Designing a minibinder against an archaeal lipoate–protein ligase

The target is a lipoate–protein ligase from a Desulfurococcaceae archaeon, possibly just one domain of the enzyme. The site spans a face of beta strands, their adjoining loops and a neighbouring helix, where the 91-residue minibinder rests its second and third helices.

Target sequence: MSEALIICDEKKRVGGKIVKVCVKLRDDLVERVMISGDFFVDPAEKFEELLQELSCMRIRKDEVVTVVAELLKKKELEFSGVTTEDILEVLNKILQ

Starting binder sequence: QSFLEAIEAILKSEDPEKAFWALVDIEDEIESLLDEISKEEEEEEEDEELEELKKELKEILEELEEIMIRLQRKIMKEKRKKAKKKKKKKQ

This is the structural model for those sequences.
Amino acid sequence: MSEALIICDEKKRVGGKIVKVCVKLRDDLVERVMISGDFFVDPAEKFEELLQELSCMRIRKDEVVTVVAELLKKKELEFSGVTTEDILEVLNKILQ
Amino acid sequence: QSFLEAIEAILKSEDPEKAFWALVDIEDEIESLLDEISKEEEEEEEDEELEELKKELKEILEELEEIMIRLQRKIMKEKRKKAKKKKKKKQ
Repeated sequence: MSEALIICDEKKRVGGKIVKVCVKLRDDLVERVMISGDFFVDPAEKFEELLQELSCMRIRKDEVVTVVAELLKKKELEFSGVTTEDILEVLNKILQ
Repeated sequence: QSFLEAIEAILKSEDPEKAFWALVDIEDEIESLLDEISKEEEEEEEDEELEELKKELKEILEELEEIMIRLQRKIMKEKRKKAKKKKKKKQ
């Protein structure tokens, strides 16, 4: 019998840009990572692909930061207003 | 039933970013209810009505997750349009 938990955190950068991350966690497995905010990202198609891949996962919470970091690099995304390091920082804080 | 009505109302009345975060709250509520149902089944004999409710809630969760992905796509497209306008003005 497993209970699901959704945990969210955010980071606000100078100038008012915000990135918010939510994680759906069941026991020690991450099922979903949600990323949103008032930042910009190119190409949008690749970011949409990333979000779809993050929407159905079974990754241990001690591995998910590494997996997400690798996916972000693989998609070759260009962020404006936030950085990939900001996203990973928030994700890591949720999972501590 | 009431979750689907709440989801529809949120989608009709909120901007996409506000809608997304409101739907995260709805997802959390559905998961909490599923947990409560599971705890009741552990303490009592199986209940056919509770199992049917669990099935319905899980179907709503699947639909909700797809809706939230579409909202994020819409949010990102709108932000790209704003970024292009600001870049042209600063040139």

None of these binders has been made or tested; all structures and binding effects are computed. Each variant is built on, and compared with, the best design so far, called the baseline.

Binder E65, on the third helix, lies against target R32 and forms salt bridges with it and K24. What happens with E65Q? Predicted binding is reduced, and the model cannot place the variant reliably. Glutamine keeps the shape of glutamate but not its charge, so the charge is probably what counts beside these basic residues.

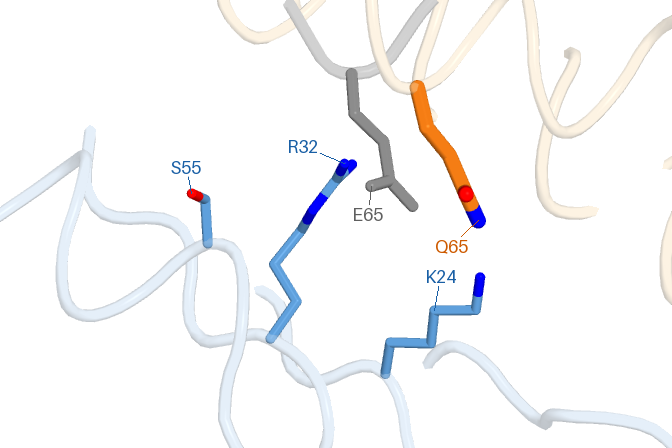
Binder swap E65Q near target K24, R32 and S55, with the old side chain gray, the new one orange and target residues blue. Dashes in these pictures mark polar contacts in a single prediction; the text goes by what most predictions agree on, which may be fewer bonds.

Further along that helix, Q72 hydrogen-bonds to the backbone of target I35 and leans on L51. How does Q72F fare? It underperforms in silico, with no dependable binding arrangement. Phenylalanine might suit a neighbouring leucine, but its ring cannot replace the bond to the backbone, which is a likely cost.

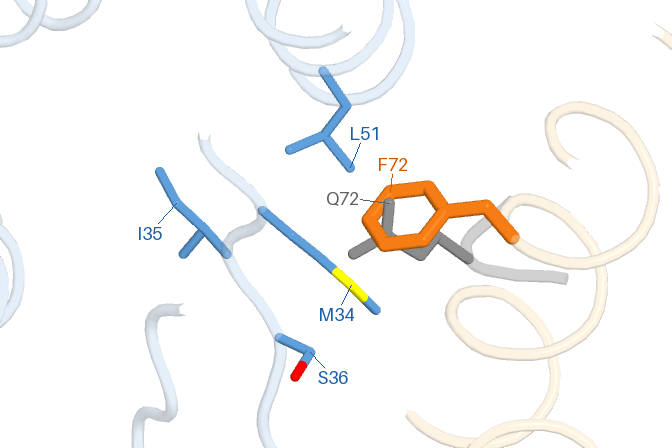
Binder swap Q72F, with target M34, I35, S36 and L51.

On the binder's second helix, E17 only grazes target S36 and G37. What does reversing its charge with E17R do? The variant is less likely to bind, by the model, and its placement is uncertain. Such faint contacts do not explain the loss, though a long, positive side chain may be a poor fit here.

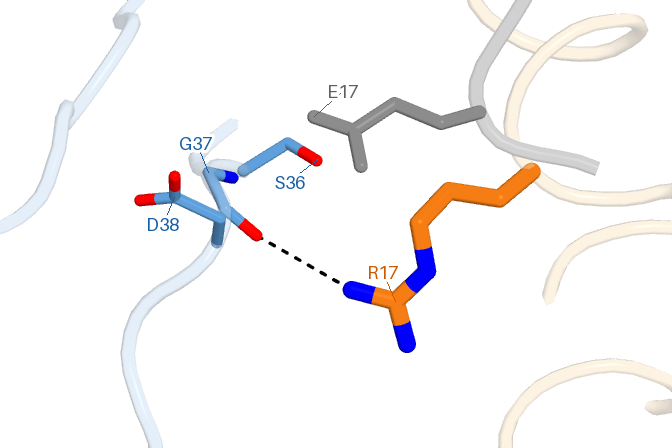
Binder swap E17R, with target S36, G37 and D38.

Binder E31 sits against target A4 and K24 and pairs its charge with K24 and R26, while binder E42 touches target M1. What if E31I and E42F make both hydrophobic? The modelled interaction gets weaker, and no convincing complex emerges. Losing the salt bridges of E31 is a plausible cause, but either swap could be responsible.

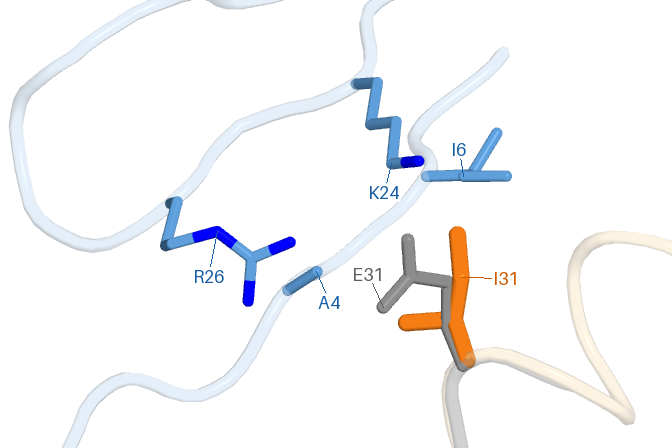
Binder swap E31I, with the variant laid onto the earlier design's pose, near target A4, I6, K24 and R26.

Binder M76 rests on F47 in the target's helix. Does shortening it with M76V matter? Predicted binding is essentially unchanged, so methionine stays. Valine touches target A44 as well as F47, and small contacts appear elsewhere, including a hydrogen bond from binder R73 to target Q52. Either nonpolar side chain seems able to cover this spot.

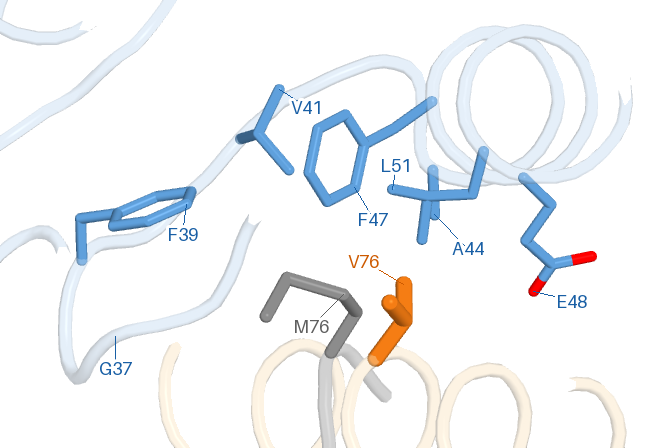
Binder swap M76V, with target G37, F39, V41, A44, F47, E48 and L51.

Binder E27 lies on target I6 and makes salt bridges with K24 and R32. Binder K79 hydrogen-bonds to the backbone of target G37 and touches that residue and D38. What comes of combining E27Y and K79M? Predicted affinity decreases, and the model settles on no trustworthy fit. Each swap removes a charged group that had a partner, so the blame cannot be divided.

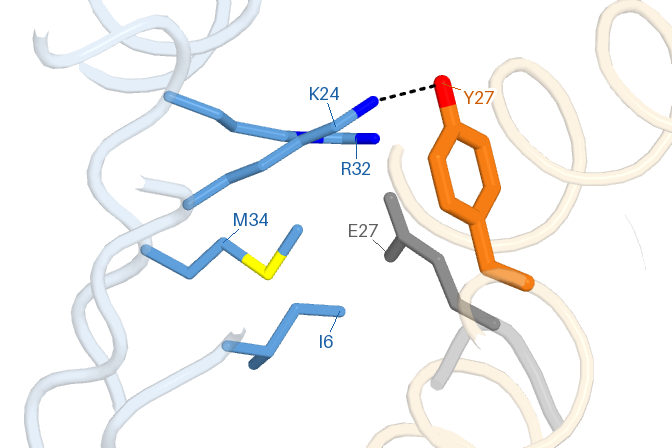
Binder swap E27Y, with target I6, K24, R32 and M34.

Binder V24 just brushes target I6, C8, C22 and M34, and binder K86 has no lasting contact. How does the pair V24K and K86A compare? It underperforms in silico and cannot be positioned with confidence. Putting a charge over largely nonpolar strand residues is the more obvious suspect, although neither swap is tried alone.

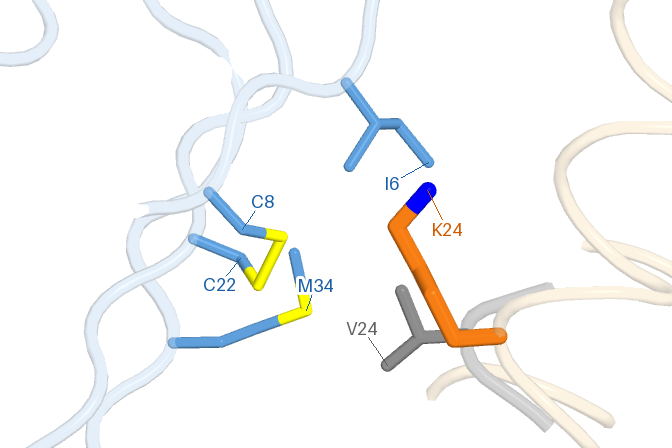
Binder swap V24K, with the variant laid onto the earlier design's pose, near target I6, C8, C22 and M34.

Binder S32 makes no steady contact, while binder R73 lies along target E48 and forms a salt bridge with it. What follows from S32R together with R73I? Predicted binding is greatly improved, and this variant becomes the baseline. The binder's new R32 hydrogen-bonds to the backbone of target A4, and I73 still touches E48, without the salt bridge. Binder I69 gains target L51, R80 shifts from target A44 to F40, and F20 leaves target M34. The added bond or a snugger nonpolar fit against the target's helix could explain the gain, but neither swap can claim it alone.

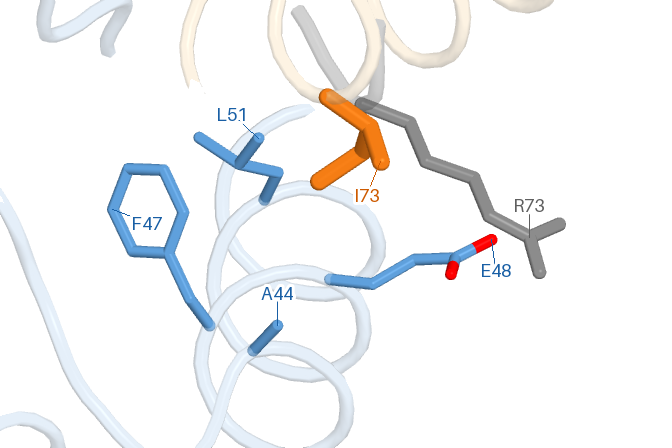
Binder swap R73I, with target A44, F47, E48 and L51.

In this baseline, binder E27 still touches target I6 and pairs with target K24 and R32. What does E27H do by itself? The variant is far less likely to bind, by the model, which finds no reliable placement. Histidine, like the earlier tyrosine, offers a ring without a negative charge, suggesting that this basic patch needs an acidic partner.

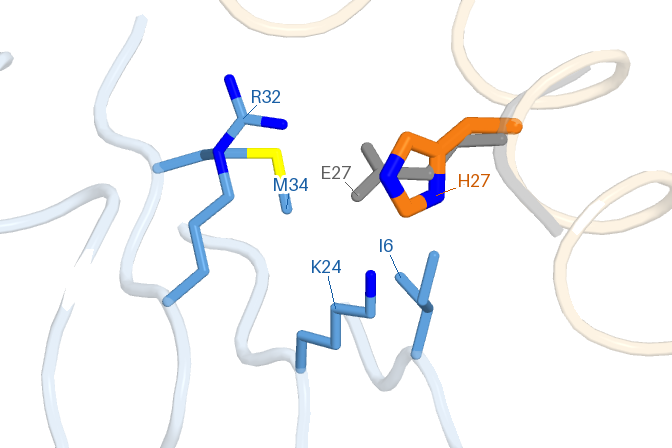
Binder swap E27H, with the variant laid onto the earlier design's pose, near target I6, K24, R32 and M34.

Binder E17 now makes only glancing contact with target G37. Where does E17Q lead? Predicted affinity increases, and the swap is carried forward. Q17 hydrogen-bonds to target S36, and nearby binder F20 settles onto M34 and S36, while a few contacts on the third helix shift or lapse. A neutral amide seems to suit this spot better than either glutamate or arginine.

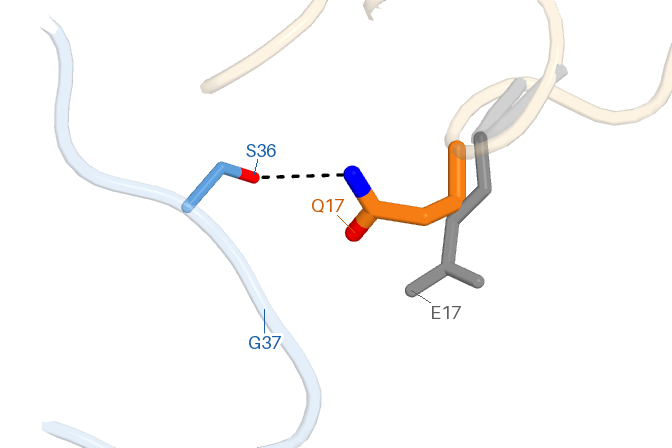
Binder swap E17Q, with target S36 and G37.

Binder K79 at this stage hydrogen-bonds to the backbone of target G37 and F39 and rests on F40. What is the effect of K79W? The modelled interaction gets weaker. Tryptophan lies against target D38 and F40 but makes none of those backbone bonds, and its broad surface apparently does not make up for them.

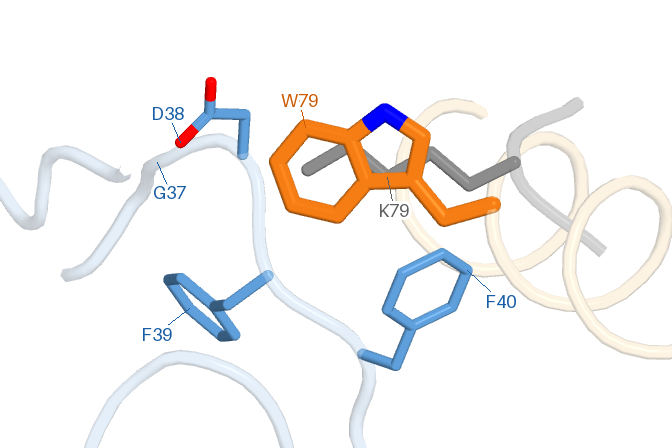
Binder swap K79W, with target G37, D38, F39 and F40.

Binder W21 covers target K20, C22 and S36, and binder R32 bonds to the backbone of target A4. How do W21E and R32Y fare together? Predicted binding is sharply reduced, with no credible arrangement of the complex. Glutamate could in principle pair with K20, but it gives up a large packing surface. That loss is a likely cause, though the tyrosine may contribute.

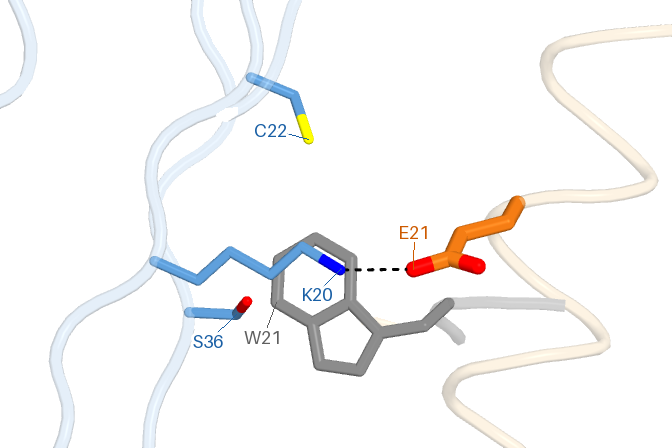
Binder swap W21E, with target K20, C22 and S36.

Binder K79 remains bonded to the backbone of target G37 and F39, next to F40. What about K79N? This variant outperforms the baseline in silico and replaces it. Asparagine keeps the backbone bonds and lies against F39, while binder M76 and R80 gain contact with target F40 and R80 leaves A44. The short amide probably satisfies the loop while leaving room for its neighbours to pack.

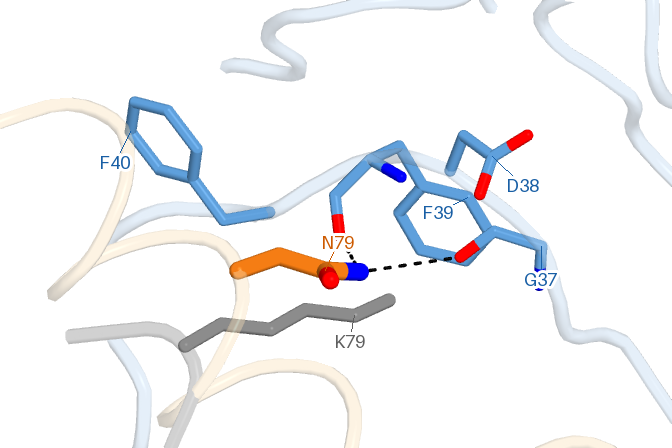
Binder swap K79N, with target G37, D38, F39 and F40.

Binder A83 also touches target F40. Does the larger side chain of A83Y change anything? Predicted affinity holds about level, and alanine is kept. Tyrosine meets the same F40 and finds no new partner, so the extra bulk appears to add little.

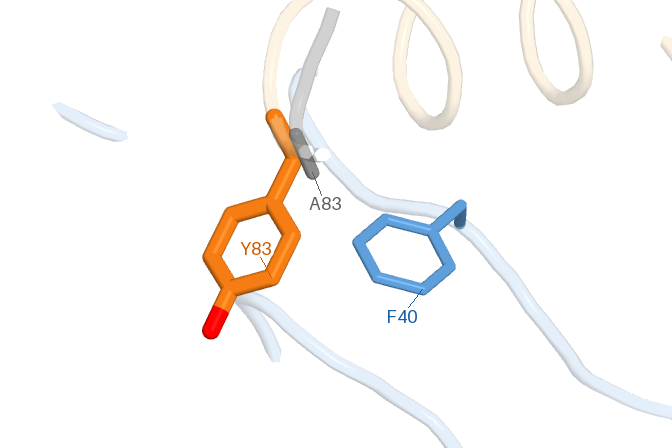
Binder swap A83Y, with target F40.

Binder I73 contacts target E48 and L51. Binder R80 rests on target F40, hydrogen-bonds to the backbone of V41 and forms a salt bridge with D42. What happens with I73V and R80K? The variant is about as likely to bind, by the model, and the baseline stands. V73 keeps E48 but loses L51, and K80 keeps F40 and D42 but loses the backbone bond. Preserving each side chain's general character seems sufficient.

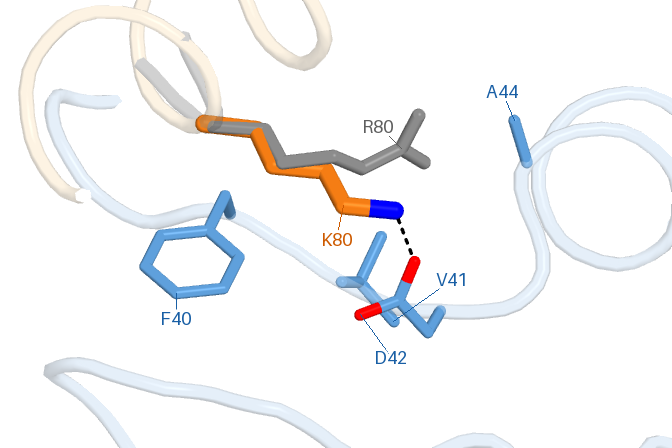
Binder swap R80K, with target F40, V41, D42 and A44.

Binder Q72 still bonds to the backbone of target I35 beside L51. How does Q72L, which is closer in size than phenylalanine, compare? Predicted affinity decreases steeply. Leucine touches target S36 and L51, but the backbone bond is gone. Binder Q17 also loses its bond to S36, and M76 slips off target F40 and A44 onto F39. With both nonpolar replacements faring worse, the glutamine's hydrogen bond looks like an anchor for the surrounding interface.

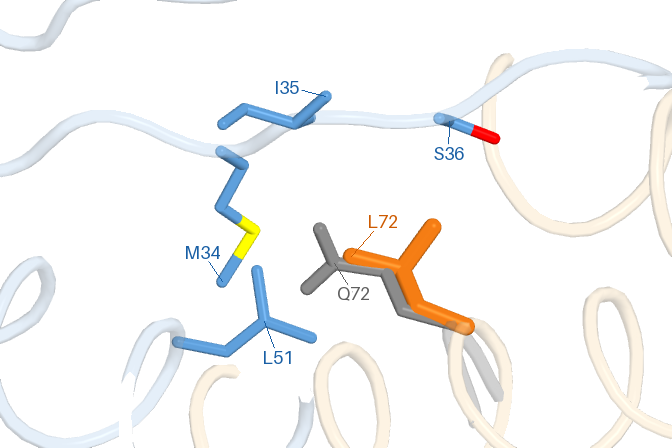
Binder swap Q72L, with target M34, I35, S36 and L51.

Binder D35 sits against target E3, bringing negative charges close together. What does D35L bring? The modelled interaction stays much the same, and the swap is not adopted. Leucine touches target M1 and E3, and binder V24 gains target I6. However, binder R32 loses its bond to A4 and binder K39 its salt bridge with E3, so gains and losses may cancel.

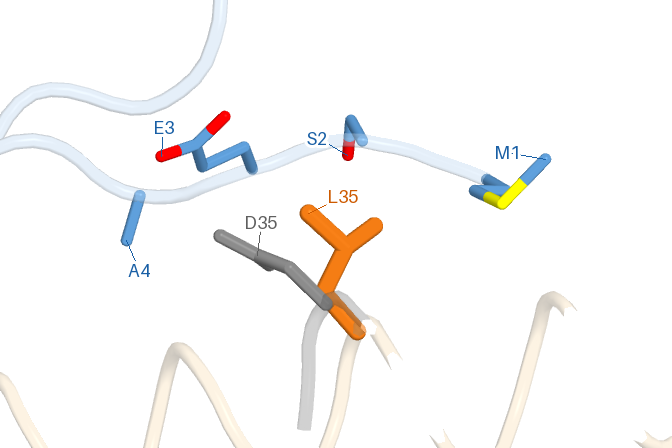
Binder swap D35L, with target M1, S2, E3 and A4.

Binder D28 scarcely reaches target I6, while binder N79 bonds to the backbone of target G37 and F39. What results from D28H with N79D? The variant underperforms badly in silico. H28 rests on I6 and D79 on F40, but the bonds to the loop disappear, as do the links from binder R32, K39 and M76 to target A4, E3 and F40, respectively. Aspartate cannot donate hydrogen bonds to backbone carbonyls and brings a negative charge near target D38. That is a plausible explanation, though D28H may share the blame.

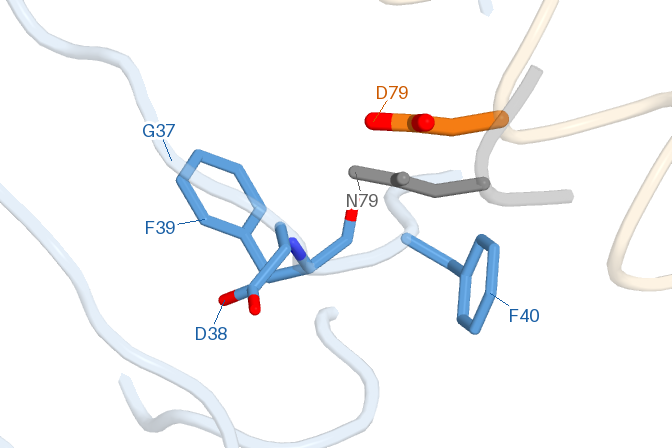
Binder swap N79D, with target G37, D38, F39 and F40.

In the baseline, binder R32 hydrogen-bonds to the backbone of target A4. What does R32K do? Predicted binding is about unchanged, and arginine stays. Lysine makes no steady contact with the target, so the bond appears dispensable. This hints that R73I mattered more in the earlier pair, although a benefit from positive charge at position 32 remains possible.

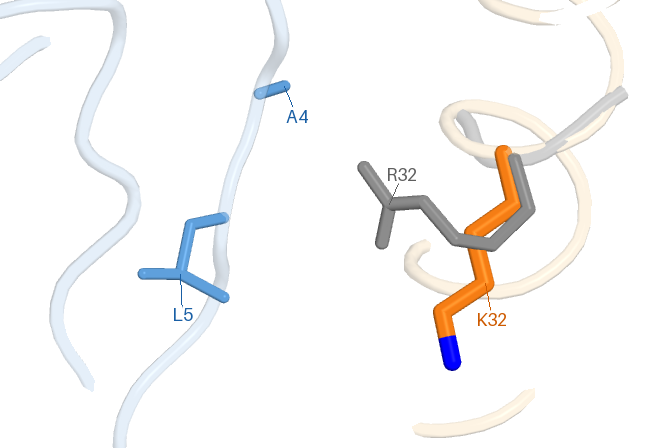
Binder swap R32K, with target A4 and L5.

The best design overall carries E17Q, S32R, R73I and K79N. It is far more likely to bind than the starting design, by the model, and its interface is predicted with confidence.

Final binder sequence: QSFLEAIEAILKSEDPQKAFWALVDIEDEIERLLDEISKEEEEEEEDEELEELKKELKEILEELEEIMIRLQIKIMKENRKKAKKKKKKKQ

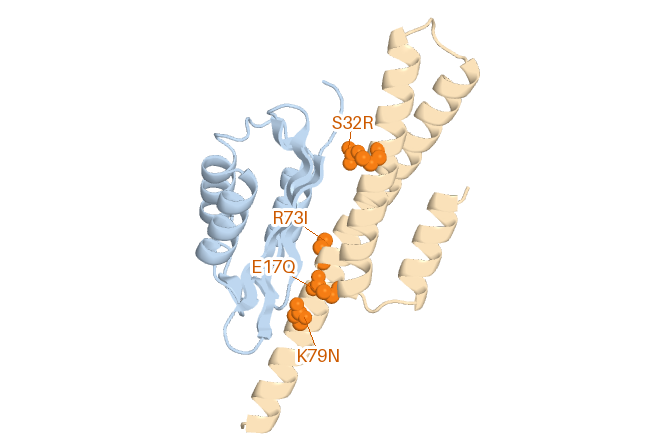
The final complex, with the target pale blue, the binder pale orange and the side chains that differ from the start as orange spheres.

For this target, the predictions favor acidic side chains facing the basic patch of K24, R26 and R32. The evidence is clearest for binder E27 and E65, with E31 supported only by a paired swap. They also favor neutral amides along the target's strand and loop from I35 to F39: binder Q17 for S36, Q72 for the backbone of I35, and N79 for the backbone of G37 and F39.

Around these polar anchors, the favored design has nonpolar cover, with binder F20 and W21 on the strands and I69, I73 and M76 on the target's helix. Valine serves about as well at 73 or 76, and either arginine or lysine at 80 can pair with target D42. Binder positions 32, 35 and 83 have some latitude.

The predictions argue against removing the negative charge at binder position 27 or 65, placing arginine at 17, or trading the hydrogen bonds at 72 and 79 for hydrophobic bulk. Less certainly, since these swaps come in pairs, they discourage lysine at 24 and an acidic residue at 21 or 79.